The binder, an antibody Fv, covers two helical stretches of UPF0047 protein MJ1081 from Methanocaldococcus jannaschii, along with neighboring loops and strands. This surface mixes exposed nonpolar side chains with charged groups and accessible backbone.

Target sequence: MLVIKMLFKYQIKTNKREELVDITPYIISAISESKVKDGIAVIYVPHTTAGITINENADPSVKHDIINFLSHLIPKNWNFTHLEGNSDAHIKSSLVGCSQTIIIKDGKPLLGTWQGIFFAEFDGPRRREFYVKIIGDK

Starting binder: VH: QVQLVQSGAEVKKPGASVKVSCKASGYNFTRYKSHWVRQAPGQGLEWMGYIYPQQGAAKYNEKFRGKATMTSDTSASTAYMELSSLRSDDTAVYYCARLDTSIGELDYWGQGTTVTVSS VL: DIVMTQSPSTLSASVGDRVTITCKASQDIIENLAWYQQKPGKAPKLLISDFDTLQSGVPSRFSGSGSGTEFTLTISSLQPDDFATYFCQQNYTIPFTFGQGTKLEIK

Here is the predicted structure of the unmutated complex.
Amino acid sequence: MLVIKMLFKYQIKTNKREELVDITPYIISAISESKVKDGIAVIYVPHTTAGITINENADPSVKHDIINFLSHLIPKNWNFTHLEGNSDAHIKSSLVGCSQTIIIKDGKPLLGTWQGIFFAEFDGPRRREFYVKIIGDK
Amino acid sequence: QVQLVQSGAEVKKPGASVKVSCKASGYNFTRYKSHWVRQAPGQGLEWMGYIYPQQGAAKYNEKFRGKATMTSDTSASTAYMELSSLRSDDTAVYYCARLDTSIGELDYWGQGTTVTVSS
Amino acid sequence: DIVMTQSPSTLSASVGDRVTITCKASQDIIENLAWYQQKPGKAPKLLISDFDTLQSGVPSRFSGSGSGTEFTLTISSLQPDDFATYFCQQNYTIPFTFGQGTKLEIK
């Protein structure tokens, strides 16, 4: 008997060089389609200039502050040697990370009341993709 | 087609309560925040807060905390707002609107519900 | 709370005119501004998101510009259908706040 792993691929279009896009609806949809009640979901970004973070989705000022302060901390214009001129995006991607793991409980992502799952764009606008892999409990 | 249909106009006396409904269709109601905005006669638009059906939680403009209670019924795809202890200055048109997560704006609005509070 | 101040409060213009409505924020809102159109007895309609992005189905005679604390809505050639009240709104932080509105009257 095969154990069927649920793997979902989504595409989004980002509209700014740097932004946090709330992708929580995609994770909710993937969990619903998987029929998994309890388990884990892994959200993975296969891009070196983007990432995944979980933070507040109640007040948009939080995502604006994250983006603006990361841009202040890691400016685009510095003595980088990468010829594409986007080393700041690679560094931000490394700091934020390319994946997150969430718990699935009762067919829903186990999130605090105001937690959202964000796709972090650091070198847009672009067409981007991410994966959601769902693994149910036995 | 995305549509928000609100309950009909209400006439109330001071001190009463009113519950306005906003029935959503054409989209997955649970995945979107439903916002409430009021427009008093001769005044502009005023954001009141939202209900997030996925989490069953509301966020309020502090100005309306204790006045408004926002809830939802996910099985009916309906958002509700209850206004308590009505006063004459609560007379307004009350709108529900959907927040589009991709643009962060109120892209679809209900037709509005007029609440009139008169002594 | 971020105060949004529109000018003018009322604007009278003729068909074919270029009109400009200004919206000022009490602090930097970093391009987090929308424009809405409201006709009498109707709900507001989103015209422009993210200060300059036209919504689907909005005529190209509408444009948005600005940055930081000052934003403008421009109608390049006023049409009869453009008679309405216009509101700006910041979505930088909650509570979201609207300008007081600009009533555009056709002469």

Nothing here is measured: all structures and binding effects are computed predictions. Numbering runs sequentially along each chain, and contact partners are always target residues. Each variant is built on, and compared with, the best design so far, called the reference.

## Variant 1: CDR-L3

Light-chain I94→Y and F96→W replace residues resting on target D59 and P60, respectively. Due to these swaps, the predicted interaction is severely undermined. No reliable pose emerges; the larger rings may crowd this patch, but neither is tested alone.

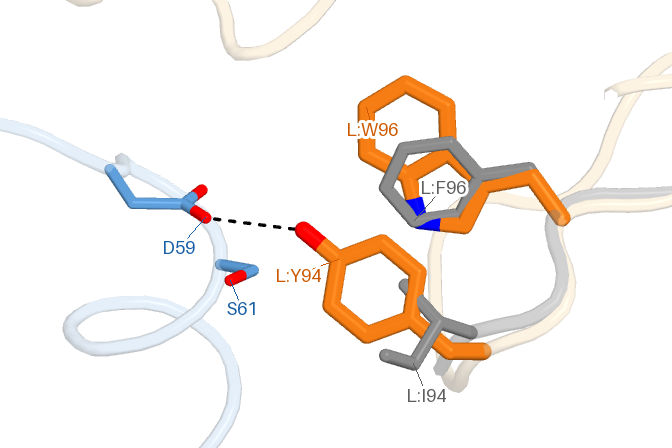
Light-chain I94→Y and F96→W near target D59 and S61, with the old binder overlaid on the new pose (old side chains gray, new orange, target blue). Here and below, any dashes link polar atoms that lie close in one sampled model; the discussion ignores those that don't recur across predictions.

## Variant 2: CDR-H2 and L3

Heavy-chain Q55→K alters a contact with target T113, while light-chain T93→S and I94→L alter hydrogen-bonding partners of D59. Checked in silico, this looks like a major downgrade. The binder's placement becomes uncertain, leaving no contacts to explain why.

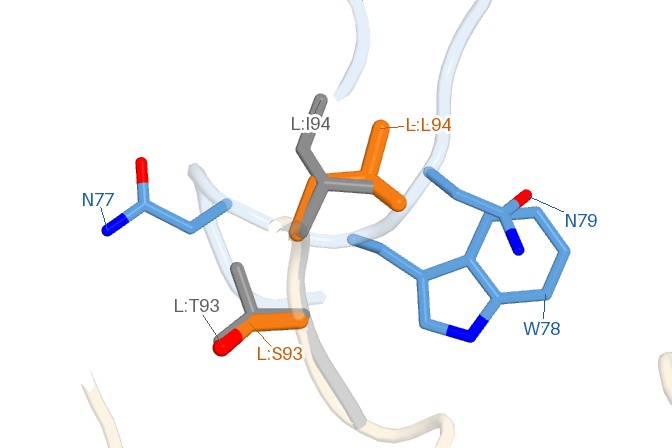
Light-chain I94→L and T93→S near target N77, W78 and N79, with the old binder overlaid.

## Variant 3: CDR-H1, H2 and H3

Heavy-chain K33→L, Y52→N and T101→V replace a hydrogen-bond donor to the target N57 backbone and residues grazing N57 and P25. The swaps are predicted to make binding far worse. No dependable pose remains; losing the lysine's bond is one possible cause.

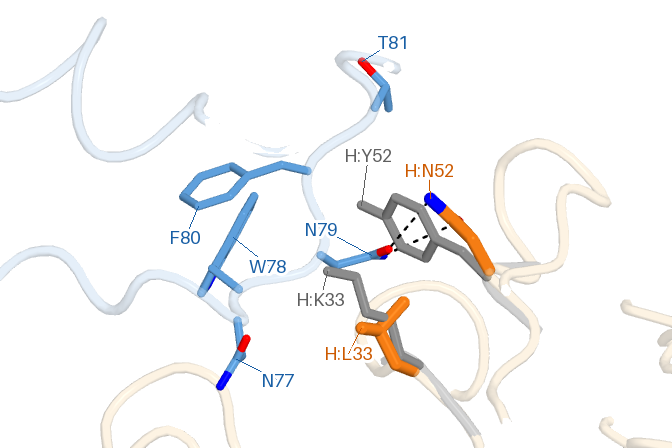
Heavy-chain K33→L and Y52→N near target N77 through T81, with the old binder overlaid.

## Variant 4: CDR-H2, L1 and L3

Heavy-chain Q54→F changes a contact with target I28. Light-chain N32→D and N91→Q change a hydrogen-bonding partner of H64 and a residue brushing P60 and H64. With these swaps, the complex is expected to form about as readily. The phenylalanine adds P109 and the aspartate pairs with K16, without evident net benefit.

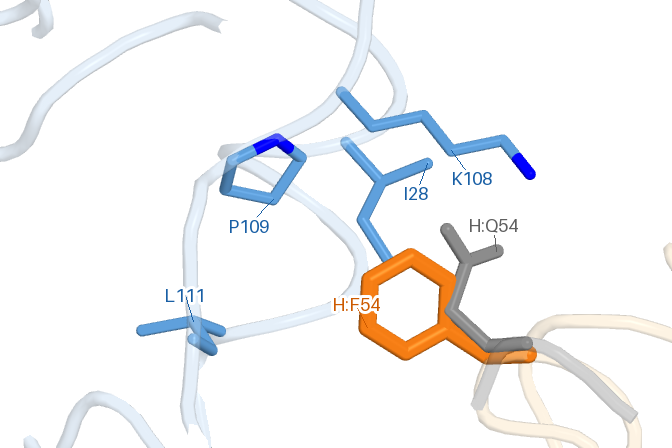
Heavy-chain Q54→F beside target I28, K108, P109 and L111.

## Variant 5: CDR-L1 and L3

Light-chain N32→T, Y92→H and I94→K replace residues that together hydrogen-bond to target D59, S61, H64 and D65. Due to this combination, the modelled interaction is greatly weakened. The binder has no trustworthy placement, perhaps because several neighboring contacts change at once.

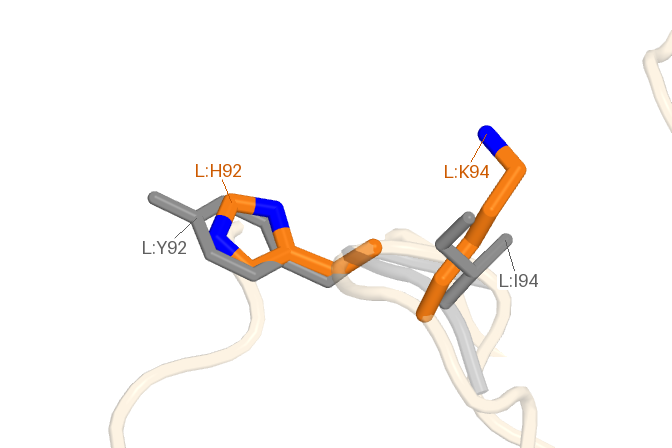
Light-chain Y92→H and I94→K, with the old binder overlaid and no target residue near enough to draw.

## Variant 6: CDR-L3

Light-chain I94→L reshapes a residue that lies against target D59 and bonds to it through the backbone. In silico, this looks like a wash. Leucine keeps both contacts and adds P60, while light-chain N32 trades H64 for K16. The backbone bond probably needs no particular branching pattern.

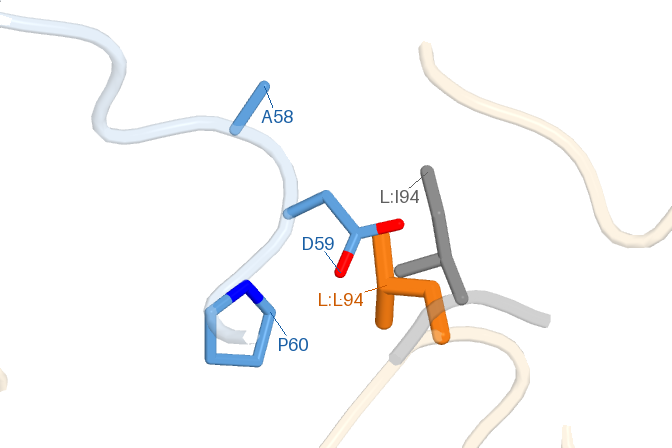
Light-chain I94→L beside target A58, D59 and P60.

## Variant 7: CDR-L3

Light-chain T93→N replaces a threonine hydrogen-bonded to target D59 and S61. This single swap makes predicted binding far worse. No convincing pose is found, suggesting that the longer amide fits poorly where a small hydroxyl sits.

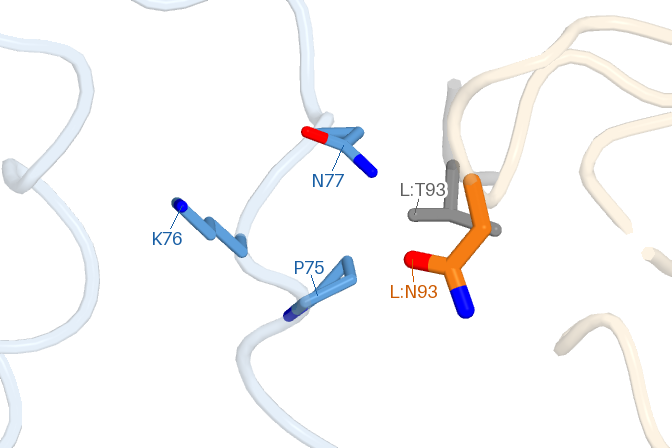
Light-chain T93→N near target P75, K76 and N77, with the old binder overlaid.

## Variant 8: CDR-H3 and L3

Heavy-chain S102→L and G104→D replace residues without lasting target contacts, alongside light-chain I94→L at target D59. With these swaps, the complex is expected to form more readily, and all three enter the reference.

Heavy-chain D104 forms a salt bridge with K63, heavy-chain L102 skims N15, V21, D22 and Y26, and heavy-chain T101 bonds to the D22 backbone. Since the light-chain swap is neutral alone, the gain probably comes from CDR-H3.

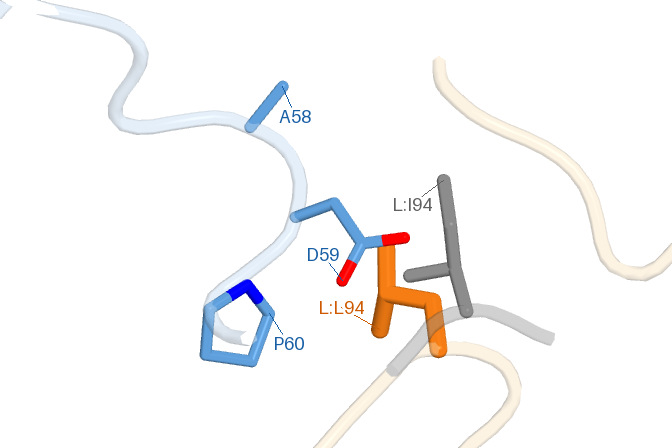
Light-chain I94→L beside target A58, D59 and P60.

## Variant 9: CDR-H1 and L3

Heavy-chain R31→A shortens a residue lying across target P25, I28 and S29; light-chain T93→S trims one bonded to D59 and S61. Due to this pair, the predicted interaction is strongly reinforced, and both are carried forward.

Alanine retains P25 and I28, serine makes only glancing contacts, and CDR-H3 settles against P25 and Y26. Removing a bulky, charged arginine may let the heavy chain seat better on this nonpolar helix face, though neither swap is isolated.

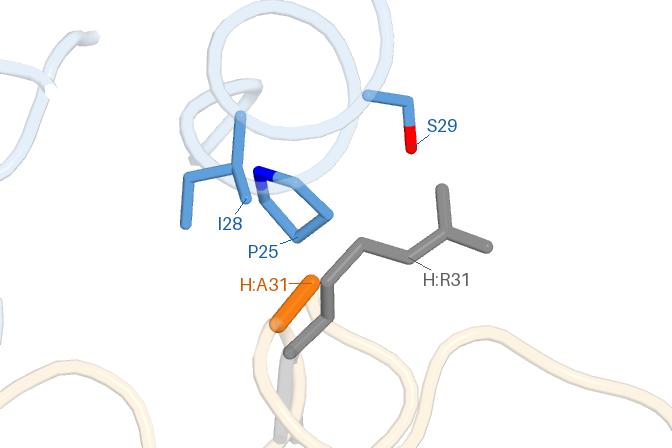
Heavy-chain R31→A beside target P25, I28 and S29.

## Variant 10: CDR-H2

Heavy-chain Q54→F replaces a residue touching target I28 and bonding through its backbone to K108. Checked in silico, it looks like an upgrade and joins the reference. The ring lies against I28, K108 and P109, probably burying more nonpolar surface. Variant 4 includes this swap without benefit, so its companions or background apparently matter.

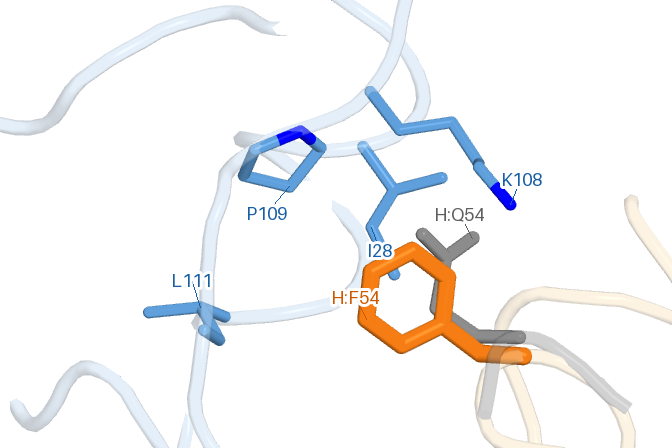
Heavy-chain Q54→F among target I28, K108, P109 and L111.

## Variant 11: CDR-H2

Heavy-chain F54→Y adds a hydroxyl to the ring covering target I28, K108 and P109. Predicted binding is essentially no different. Tyrosine keeps that packing and bonds to the P109 backbone, a gain perhaps offset by stripping water from the hydroxyl.

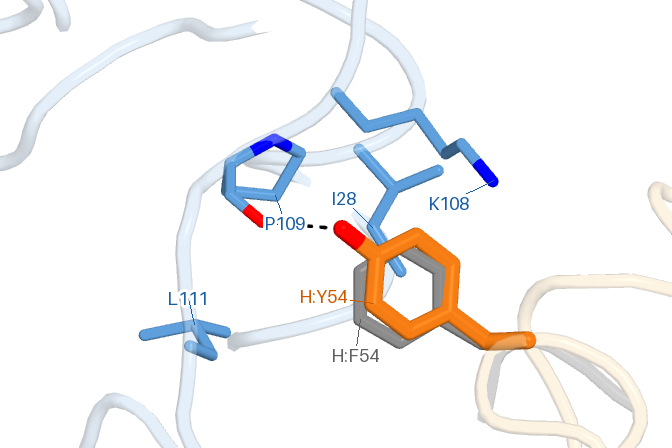
Heavy-chain F54→Y among target I28, K108, P109 and L111.

## Variant 12: CDR-L1 and L3

Light-chain N32→D changes a partner of target K16 and H64, and light-chain Y92→F a partner of S61 and H64. The modelled complex forms about as readily. Aspartate gains a K16 salt bridge but loses packing against H64. Phenylalanine preserves the tyrosine's contacts, suggesting the hydroxyl is dispensable.

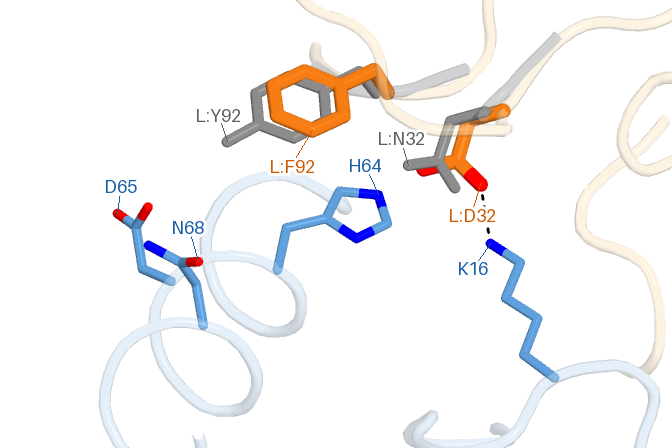
Light-chain Y92→F and N32→D beside target K16, H64, D65 and N68.

## Variant 13: CDR-L3

Light-chain L94→H and F96→M replace two residues against target P60, the first also holding D59. The predicted interaction is largely undisturbed. Histidine keeps the leucine's contacts and bonds to the A58 backbone, possibly compensating for methionine's loss of P60.

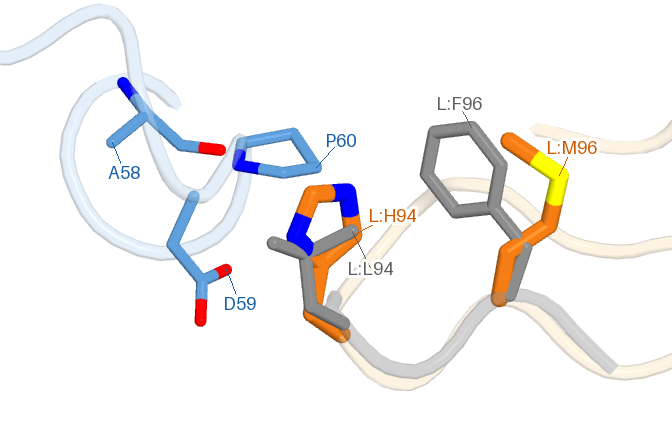
Light-chain L94→H and F96→M beside target A58, D59 and P60.

## Variant 14: CDR-H1 and H3

Heavy-chain Y32→F and I103→S alter a ring on target P25 and a residue grazing N15. In silico, the pair looks like a wash. Phenylalanine still covers P25 and serine has no persistent partner, so neither the tyrosine hydroxyl nor the isoleucine seems important.

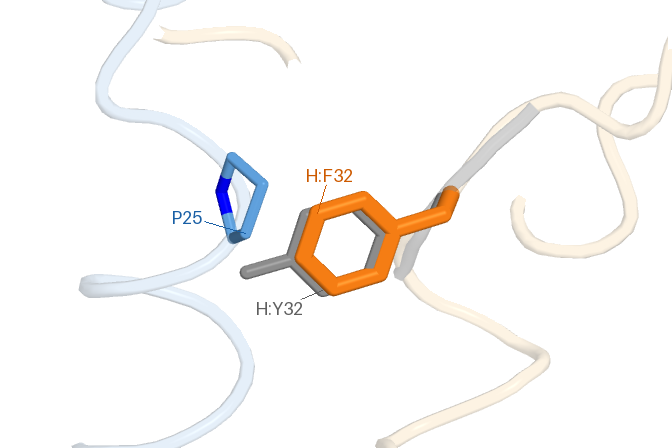
Heavy-chain Y32→F beside target P25.

## Variant 15: CDR-L1

Light-chain E31→T removes a charge in marginal contact with target K16. The variant is predicted to bind about as well. Threonine is equally peripheral, which probably explains the tolerance.

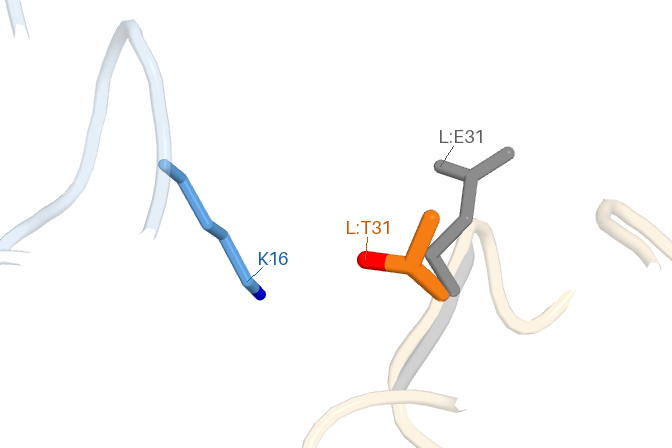
Light-chain E31→T beside target K16.

## Variant 16: CDR-H3 and L3

Heavy-chain L102→N replaces a residue against target I12 and Y26; light-chain Y92→F and F96→L alter rings on H64 and P60. With these swaps, the complex is expected to form slightly less readily. Asparagine bonds to Y26 but leaves I12, phenylalanine keeps its position's contacts, and leucine loses P60. Reduced nonpolar packing may account for the small cost.

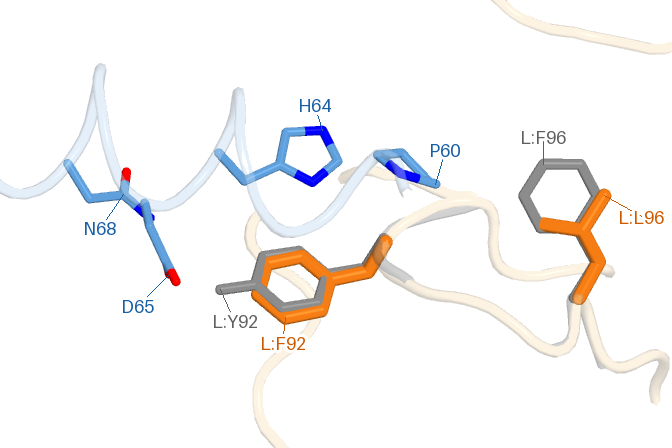
Light-chain Y92→F and F96→L beside target P60, H64, D65 and N68.

## Variant 17: CDR-H1, H2 and L1

Heavy-chain N28→I and Q55→K replace residues bonded to target S29 and the L111–G112 backbone, respectively; light-chain I30→D changes one brushing K16 and N68. The computed interaction is essentially undisturbed. Isoleucine rests on S29, lysine keeps the L111 bond and T113 packing, and aspartate only skims N68, suggesting adaptable positions.

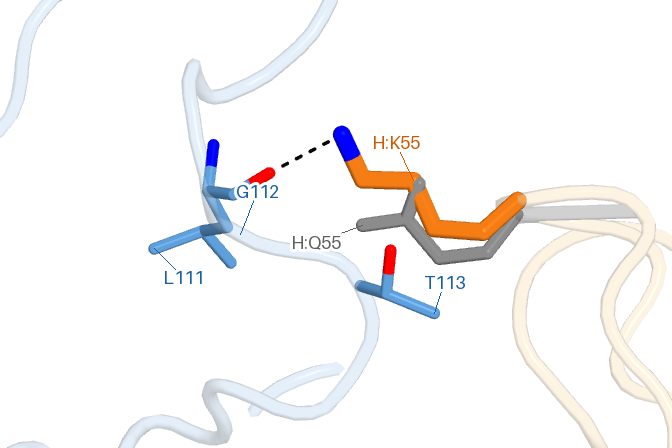
Heavy-chain Q55→K beside target L111, G112 and T113.

## What the predictions favor

Variant 10 ranks best overall, with far better predicted binding than the start and a confidently modelled interface. It carries heavy-chain R31→A, Q54→F, S102→L and G104→D, plus light-chain T93→S and I94→L.

Final binder: VH: QVQLVQSGAEVKKPGASVKVSCKASGYNFTAYKSHWVRQAPGQGLEWMGYIYPFQGAAKYNEKFRGKATMTSDTSASTAYMELSSLRSDDTAVYYCARLDTLIDELDYWGQGTTVTVSS VL: DIVMTQSPSTLSASVGDRVTITCKASQDIIENLAWYQQKPGKAPKLLISDFDTLQSGVPSRFSGSGSGTEFTLTISSLQPDDFATYFCQQNYSLPFTFGQGTKLEIK

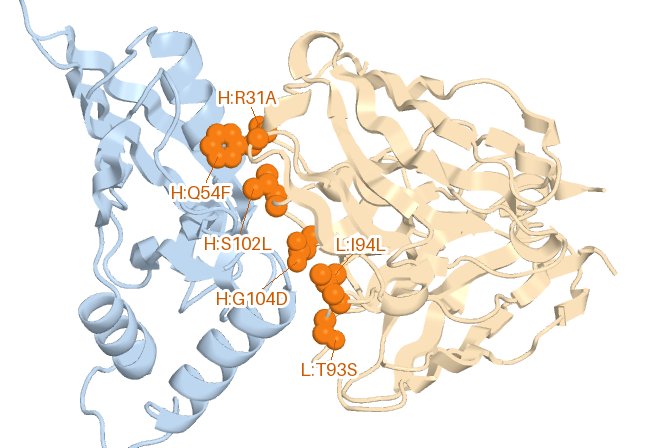
The whole final complex, with the target pale blue, the binder pale orange and side chains differing from the start as orange spheres.

The predictions favor nonpolar coverage around target P25, Y26, I28 and P109: a small residue at heavy-chain 31, aromatic rings at heavy-chain 32 and 54, and leucine at heavy-chain 102. Acidic residues at heavy-chain 104 and light-chain 50 complement target K63 and K16. Among the retained swaps, only heavy-chain Q54→F shows a predicted benefit in isolation.

Heavy-chain K33, Y50 and Q55 bond to target backbone, while CDR-H2 packs around target W114. Along target D59 to H64, the favored light chain has aromatic rings at 92 and 96, a small hydroxyl residue at 93, and leucine at 94, where isoleucine or histidine can also serve.

The predictions argue against asparagine at light-chain 93, enlarging light-chain 94 and 96 together, and the combined swaps of variants 2, 3 and 5. Extra hydrogen bonds or salt bridges do not reliably improve predicted binding, and swaps tolerated in one setting can be costly in another.